Mutating a nanobody against formamidopyrimidine-DNA glycosylase

A glutamate on a short helix, sitting beside a patch of hydrophobic strand and loop residues, is the most distinctive feature of this site on formamidopyrimidine-DNA glycosylase, a bacterial DNA repair enzyme. All structures and binding effects here were computed, and none was tested in the lab.

Target sequence: MPELPEVETVRRALAQHLCGQEVTAVQVLNPRLRMAVDARALAGLVGLPLQAVNRRGKYLLLLFSGRILVCHLGMSGRFSLSLPGEELPAHTHVVFAFTSRQRLVYVDPRRFGLLLLVDREELIPFFPLGPEPTDVSAVEQQLLVAKKRSKSPVRNVLLDQKIIAGVGNIYANEALFAAGIRPQTPMGRLTRKQISALSVALRQVIERAIAAGGTTLKDGSFRNALGDPGYFAVDLAVYDREGQPCVRCGKGIRRLVLTGRSAYFCPSCQH

Starting nanobody: DVQLQASGGGSVQAGGSLRLSCVASQNLNSFFFVGWYRQVPGSQRERVALINFDGTYAAGSVEGRFTISRDNAKNSIYLQMNNLKPEDSAVYYCRAFSSRSYWGQGTQVTVSS

Computed backbone of the complex, before any changes:
């Protein structure tokens, strides 16, 4: 499932390769996504320049002259950049052709993604999401409020998009490792010092992951996998490493299940 | 064309409860979000509660007292309003949003002290 770092990498790639170009055609090959893709609405993009690509949490916002294409990758959504004549991937839903002859291809095997064209003014009263995870002081404030109000495990608090935008299970577990905090710890049991450390660790983990995505962009290997976490993965310390040695101390990484999702931690380094 | 029919308003004493209903003319999964707004005369319409695919959101002033829910089979959106206060008195509007907004006609809620 794509998280903020993968989505930011997609944002940068789309901006770099497509901004300033006009859409020349839109093909909807399969409209079945979280909400049915409106092929007639998307046809209205033809002749419009892509002016900017913005991001809020896990949402991509493609700006077309007062129209915004709102994208969310869901669980398996990804983009590809292709040229005319190249074979389209299996599970292709939508193809956008541009004046450069590049094609932006949306692929989503599990169909939980979103492609929704809206008028810019309708998006201005956008849903409140929590702060961006790189805003250390805003994140710390949100976690201090959650300490007083929530009985949930800290890992689950980090997943709540109303508390912090764009953080999923991969980077929640990685940040908790970096901060030395066990994922099952009830939110109310965290000290203020632990909350401060977690806020800093979250920014560091997110920024490192974005930087790794930037390296992948430069070598061109990303073209068929924009938004795939496995393709842009940094060296992970704990996530999906049950039974493997901890990168700090060598002890076996442990796994437990919190509210139906796996959490990973080092039993020696995290308390 | 999308139509929203809001109902369930009325007068109630402070501390009381009401349940607002809104029936959409099409399946709720066709909308990016659905929700409830309210407006007091002379003020801007304010967001009360929303549902989208990320979950539910409620304004701080109503959190813990109001619960939004939906029934896709009935194309219906609900607002359960508990422990009502005089400051909750307003016209309540349902909204559905996809590429544009669709609004219900509003239903009056009046809470007397």
């Amino acid at each position: 499932m794509p998280e903020l770092p993968e989505v930011e990498t997609v944002r940068r790639a789309l901006a770099q390769h497509l901004c300033g170009q006009e859409v020349t055609a839109v093909q909807v090959l399969n409209p079945r996504l979280r909400m049915a893709v409106d092929a007639r609405a998307l046809a209205g993009l033809v002749g419009l320049p892509l002016q900017a690509v913005n991001r809020r949490g896990k949402y991509l916002l493609l700006l077309f002259s007062g129209r915004i294409l709102v994208c969310h990758l869901g669980m398996s959504g990804r983009f590809s950049l292709s040229l005319p004549g190249e074979e389209l991937p299996a599970h292709t839903h939508v193809v956008f052709a541009f004046t450069s002859r590049q094609r932006l291809v949306y692929v989503d095997p599990r169909r939980f993604g979103l492609l929704l064209l809206v008028d810019r003014e309708e998006l201005i009263p956008f849903f409140p999401l929590g702060p961006e995870p790189t805003d250390v002081s805003a994140v710390e404030q949100q976690l201090l409020v959650a300490k007083k109000r929530s009985k949930s495990p800290v890992r689950n608090v980090l997943l709540d998009q109303k508390i912090i935008a764009g953080v999923g299970n991969i980077y929640a577990n990685e940040a908790l490792f970096a901060a030395g905090i066990r994922p099952q710890t009830p939110m109310g049991r965290l000290t203020r010092k632990q909350i401060s450390a977690l806020s800093v660790a979250l920014r560091q983990v997110i920024e490192r992951a974005i930087a790794a995505g930037g390296t992948t962009l430069k070598d061109g290997s990303f073209r068929n996998a924009l938004g795939d976490p496995g393709y842009f993965a940094v060296d992970l310390a704990v996530y999906d490493r049950e039974g493997q040695p901890c990168v700090r101390c060598g002890k076996g990484i442990r796994r437990l299940v919190l509210t139906g999702r796996s959490a990973y931690f080092c039993p020696s380094c995290q308390h | 064309d999308v139509q929203l029919q809001a109902s369930g308003g009325g007068s109630v004493q402070a501390g009381g409860s009401l349940r607002l209903s809104c029936v959409a003319s099409q399946n709720l999964n066709s909308f990016f979000f659905v929700g409830w707004y309210r407006q007091v005369p002379g003020s801007q319409r304010e967001r009360v509660a929303l549902i989208n695919f990320d979950g539910t959101y409620a304004a701080g002033s109503v959190e813990g007292r109001f619960t939004i829910s939906r029934d896709n089979a009935k194309n219906s959106i609900y607002l359960q309003m508990n422990n009502l206060k005089p400051e909750d008195s307003a016209v309540y509007y349902c909204r559905a949003f996809s590429s544009r907004s669709y609004w219900g006609q509003g239903t009056q809620v009046t809470v007397s002290s």

Numbering runs sequentially along each chain and follows no antibody scheme. At the start, the nanobody's CDR3 met that glutamate, Glu122, through Arg95, Phe97 and Ser101. In CDR1, Phe32 rested on the target's Met35, Tyr59, Leu114 and Leu116, while CDR2 reached target residues including Arg34, Tyr59, Pro128 and Lys162. Each design was made from the best one so far, the incumbent, and compared with it.

The first design combined N52D in CDR2 with F97L in CDR3, and it ranked far better than the start. Asn52 had only grazed the target's Tyr59, whereas Asp52 formed a salt bridge with its Lys162. Leu97 lay against target Val118 and Glu122 as the phenylalanine had, and the binder's Asp54 gained contact with target Gln161. The new charge pair is a plausible source of the gain, but the mutations came together, so neither can claim it alone. Both were kept.

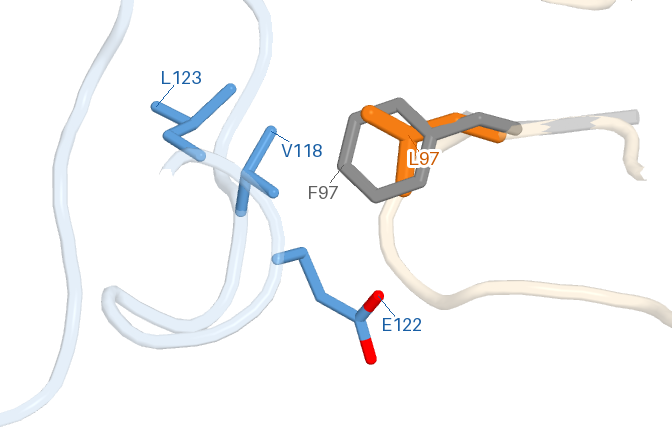
F97L beside Val118, Glu122 and Leu123, with the old side chain in gray, the new one in orange and target residues in blue. The close-ups each come from a single predicted structure, whose polar contacts are dashed; only those that persist from model to model count as bonds in the text.

Pairing T56I with the reversion L97F made predicted binding much weaker. Position 56 only brushed the target's Lys162 with either side chain, and position 97 kept the same partners, so the contacts did not explain the drop. Leucine may fit better at 97, but the isoleucine could equally have been responsible.

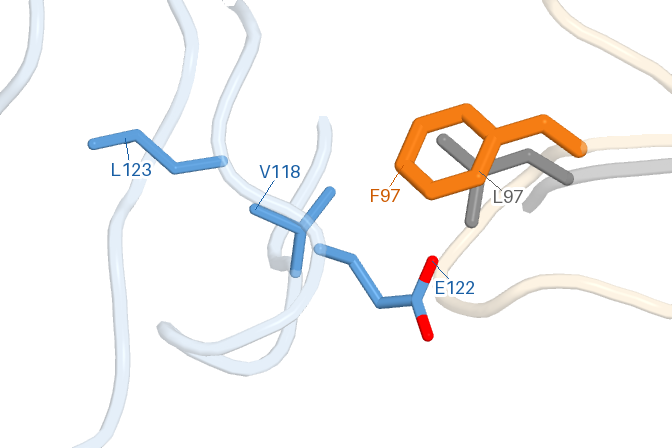
L97F next to the target's Val118, Glu122 and Leu123.

G55K, in CDR2, was predicted to destabilize the complex severely. Gly55 had been in faint contact with the target's Lys162, and the mutant could not be placed reliably. Two neighboring lysines may have repelled each other, or the loop may need a backbone shape that glycine adopts most easily.

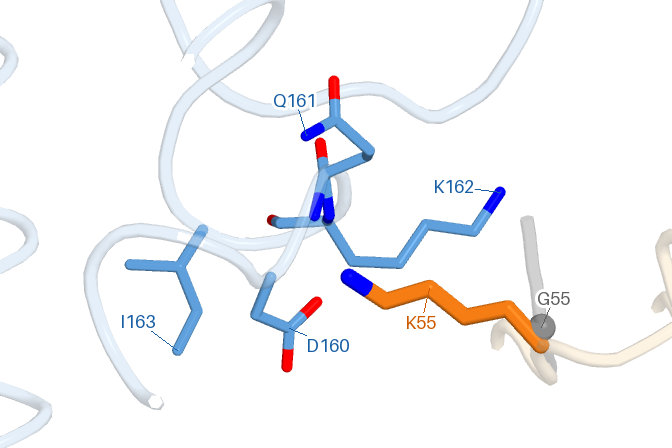
G55K overlaid on the incumbent's pose, with target residues Asp160, Gln161, Lys162 and Ile163.

A design carrying F31Y in CDR1 and S99G in CDR3 was far inferior by the score. Phe31 had lightly touched the target's Met35, and Ser99 had skimmed its strand from Leu116 to Asp119. The mutant's pose was uncertain, and such light contacts did not reveal which change mattered.

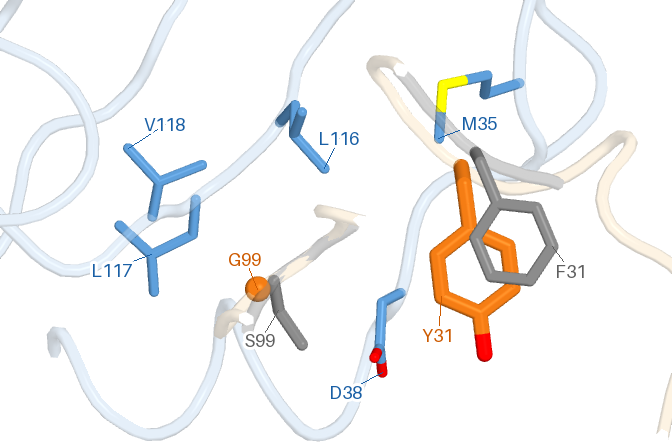
S99G and F31Y with the target's Met35, Asp38 and Leu116 to Val118.

With F53H in CDR2 and S98G in CDR3, the nanobody ranked far worse. Phe53 had leaned on the target's Arg34, while Ser98 had just reached its Leu116 to Val118. No dependable pose emerged. A smaller, more polar ring might cover the arginine less well, and glycine might loosen CDR3, but the two effects were not separated.

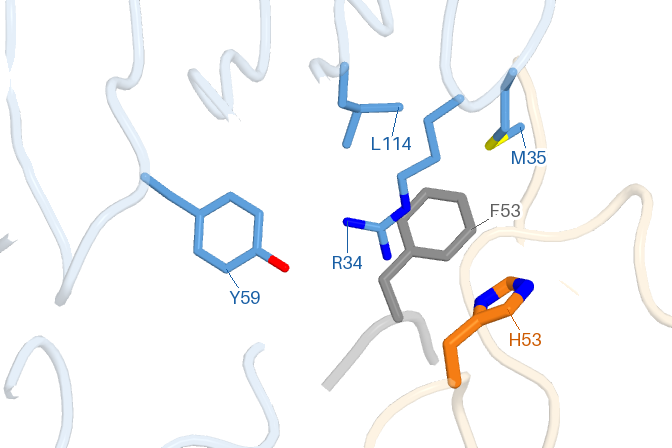
F53H among target residues Arg34, Met35, Tyr59 and Leu114.

N29I, in CDR1, gave much weaker predicted binding. Asn29 had sat at the fringe of the interface near the target's Arg34 and Met35, and the isoleucine version had no trustworthy placement. The contacts offered little explanation, though the asparagine may help shape its own loop.

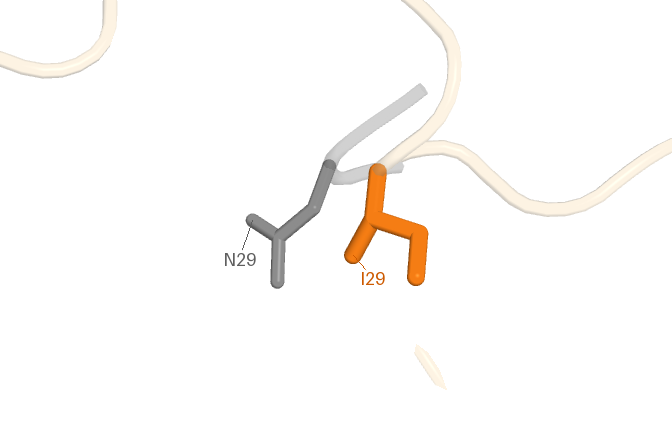
N29I, with no target residue near enough to draw.

The CDR1 mutation F32I was predicted to destabilize the complex greatly. Phe32 had nestled among the target's Met35, Tyr59, Leu114 and Leu116, and without it the binding geometry became uncertain. Isoleucine is also hydrophobic, so this patch probably calls for the reach and flat face of a ring.

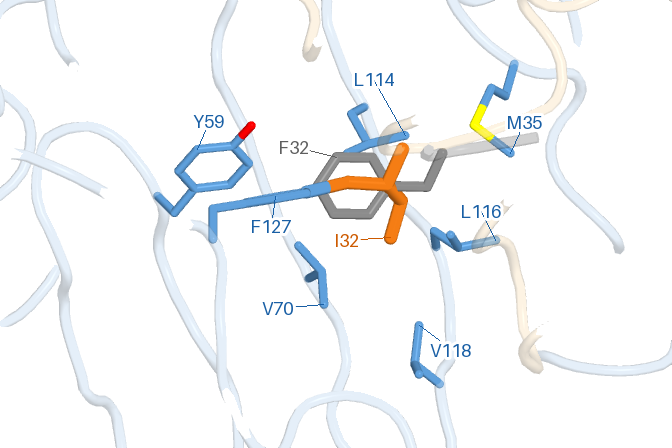
F32I with target residues including Met35, Tyr59, Leu114, Leu116 and Phe127.

D52G ranked worse than the incumbent. Glycine gave up the salt bridge to the target's Lys162 and made no lasting contact in its place. The binder's Leu50 also came away from target Pro128, and its Asp54 from target Gln161. This suggests that Asp52 both supplied a complementary charge and helped seat the rest of CDR2.

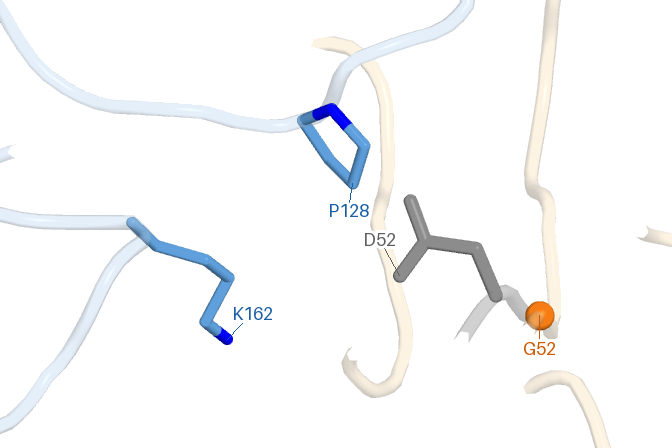
D52G near the target's Pro128 and Lys162.

When N29W and S99Y were introduced together, predicted binding was far weaker. Asn29 had been marginally in contact with target Arg34 and Met35, and Ser99 with the target strand ending at Asp119. Large aromatics may have crowded these edges, but there was no reliable pose in which to check.

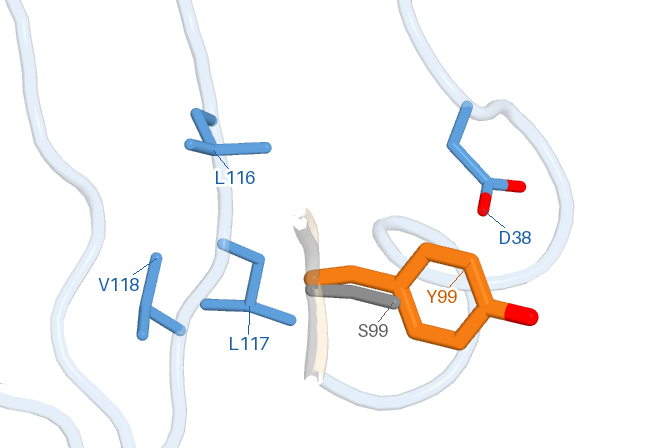
S99Y superimposed on the incumbent's pose, beside target Asp38 and Leu116 to Val118.

The CDR2 pair T56W and Y57L proved far inferior by the score. Thr56 had made only glancing contact with the target's Lys162, while Tyr57 had rested on its Pro128. The mutant's position was unresolved. Aromatic rings stack well on proline, so losing the tyrosine is one possible cause, and added bulk at 56 is another.

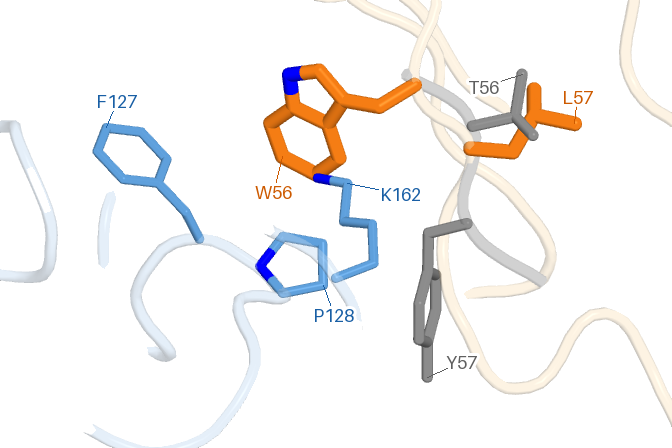
T56W and Y57L laid onto the incumbent's pose, with target Phe127, Pro128 and Lys162.

Y57I on its own ranked far worse. The ring that had covered the target's Pro128 was gone, and no convincing pose remained. This tied a loss to position 57 alone and, in line with the leucine design, suggests that an aliphatic side chain is a poor substitute for the tyrosine.

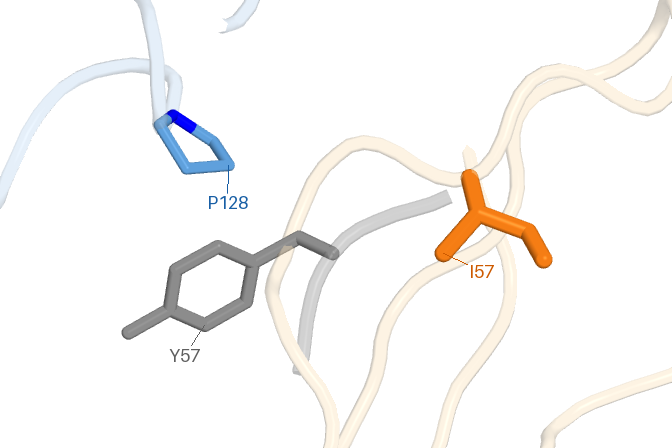
Y57I overlaid on the incumbent's pose next to the target's Pro128.

In CDR3, R95L was predicted to destabilize the complex. Arg95 had held the target's Glu122 through a salt bridge and a hydrogen bond to its backbone. Leucine settled against target Phe126 instead, but that hydrophobic contact apparently did not repay the lost polar ones.

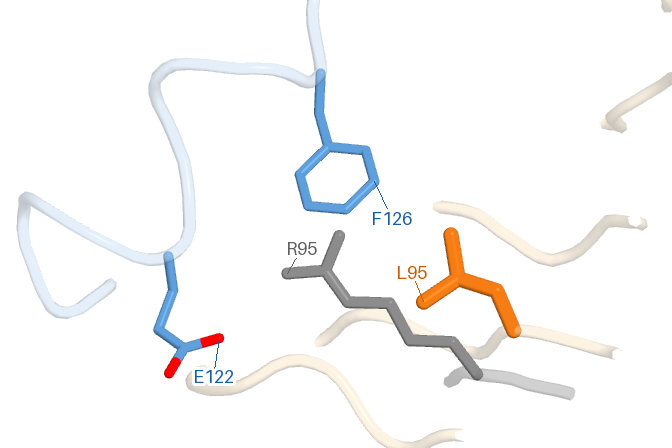
R95L with the target's Glu122 and Phe126.

S30N, in CDR1, was superior by the score and became part of the incumbent. Serine and asparagine alike only grazed the target's Met35, so the contacts did not account for the gain. An effect on the loop's conformation is possible.

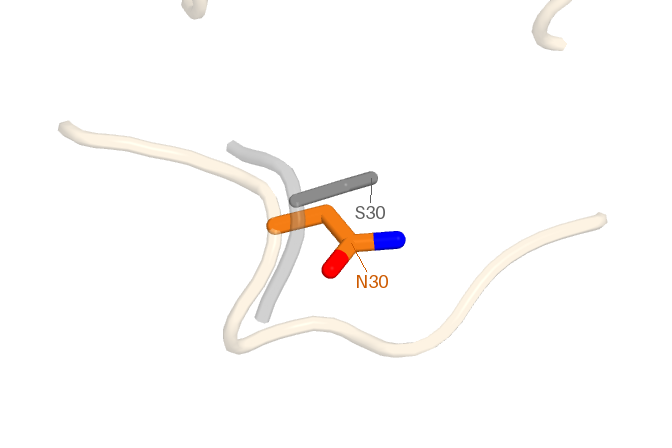
S30N, with no target residue within drawing distance.

Combining N30D with Y57K left predicted binding much weaker. Asn30 had been at the edge of the target's Met35 and Tyr57 against its Pro128, and the mutant could not be positioned with confidence. Another loss of the ring at 57 fits the earlier results, and a lysine could be unwelcome near target Lys162, although the new negative charge at 30 may have contributed.

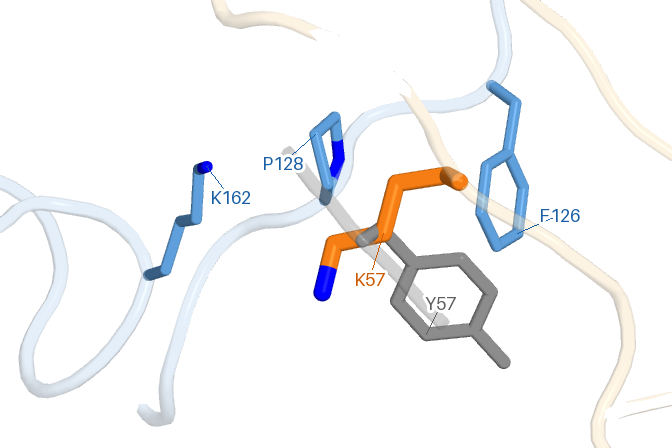
Y57K near target residues Phe126, Pro128 and Lys162.

The CDR3 mutation S98R was predicted to stabilize the complex and was carried forward. Ser98 had hardly reached the target's Met35, Leu116 and Val118, whereas Arg98 lay firmly against Met35. The binder's Ser99 also gained a backbone-to-backbone hydrogen bond with target Asp119, and its Ser101 a backbone hydrogen bond to target Glu122. The arginine formed no salt bridge, so the benefit probably came from its long side chain and a better-seated loop.

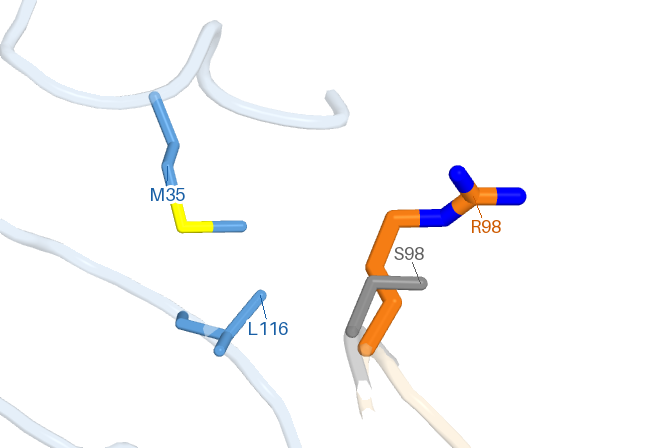
S98R beside the target's Met35 and Leu116.

R95Q ranked worse than that incumbent. Glutamine kept neither the salt bridge nor the backbone hydrogen bond to the target's Glu122, and found no stable partner. The binder's Phe53 picked up target His72, but its Arg47 and Tyr57 both lost contact with target Phe126. Since neither leucine nor glutamine could stand in, this position seems to need arginine's charge and length.

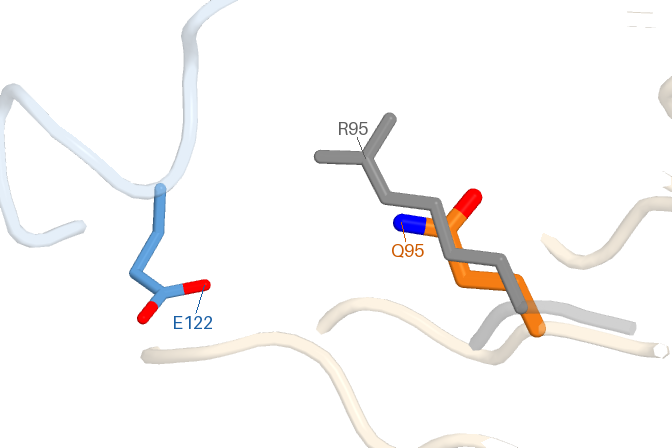
R95Q facing the target's Glu122.

The best design overall carried S30N, N52D, F97L and S98R. It ranked far better than the start, and its interface was predicted with confidence.

Final nanobody: DVQLQASGGGSVQAGGSLRLSCVASQNLNNFFFVGWYRQVPGSQRERVALIDFDGTYAAGSVEGRFTISRDNAKNSIYLQMNNLKPEDSAVYYCRALRSRSYWGQGTQVTVSS

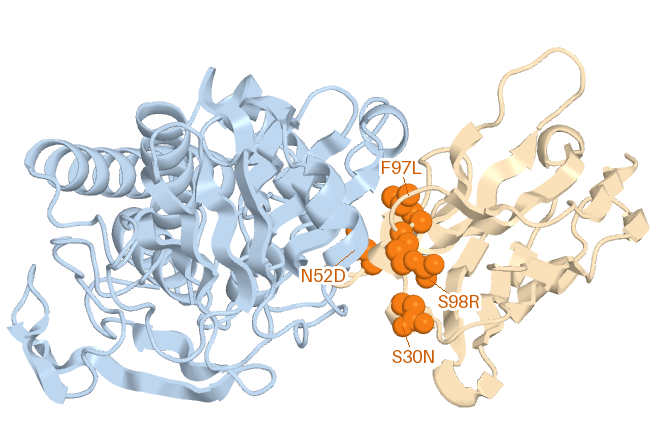
The whole final complex, with the target in pale blue, the nanobody in pale orange and the side chains changed from the start as orange spheres.

For this target, the predictions favor a binder that covers the hydrophobic surface with rings and pairs the charges around it. The aromatic positions with the clearest support were Phe32, on the target's Tyr59, Leu114, Leu116 and Phe127, and Tyr57, on the target loop holding Phe126 and Pro128. The best-supported charges were Arg95 opposite target Glu122 and Asp52 opposite target Lys162. A long side chain at 98, here arginine on target Met35, also helped, as did Asn30 for reasons that stayed unclear.

Leu97 on target Glu122 and Phe53 on target Arg34 look worth keeping, though neither was tested alone. The final model also had contacts from binder positions that were never varied, including a hydrogen bond from Asp54 to target Tyr59, a salt bridge from framework Glu63 to target Arg149, and Arg47 and Leu50 against target Phe126.

The predictions argue against aliphatic replacements at 32 and 57, removing the charge at 52 or 95, and putting lysine in place of Gly55. They also call for care at lightly contacting positions such as Asn29, where a single mutation was enough to weaken predicted binding sharply.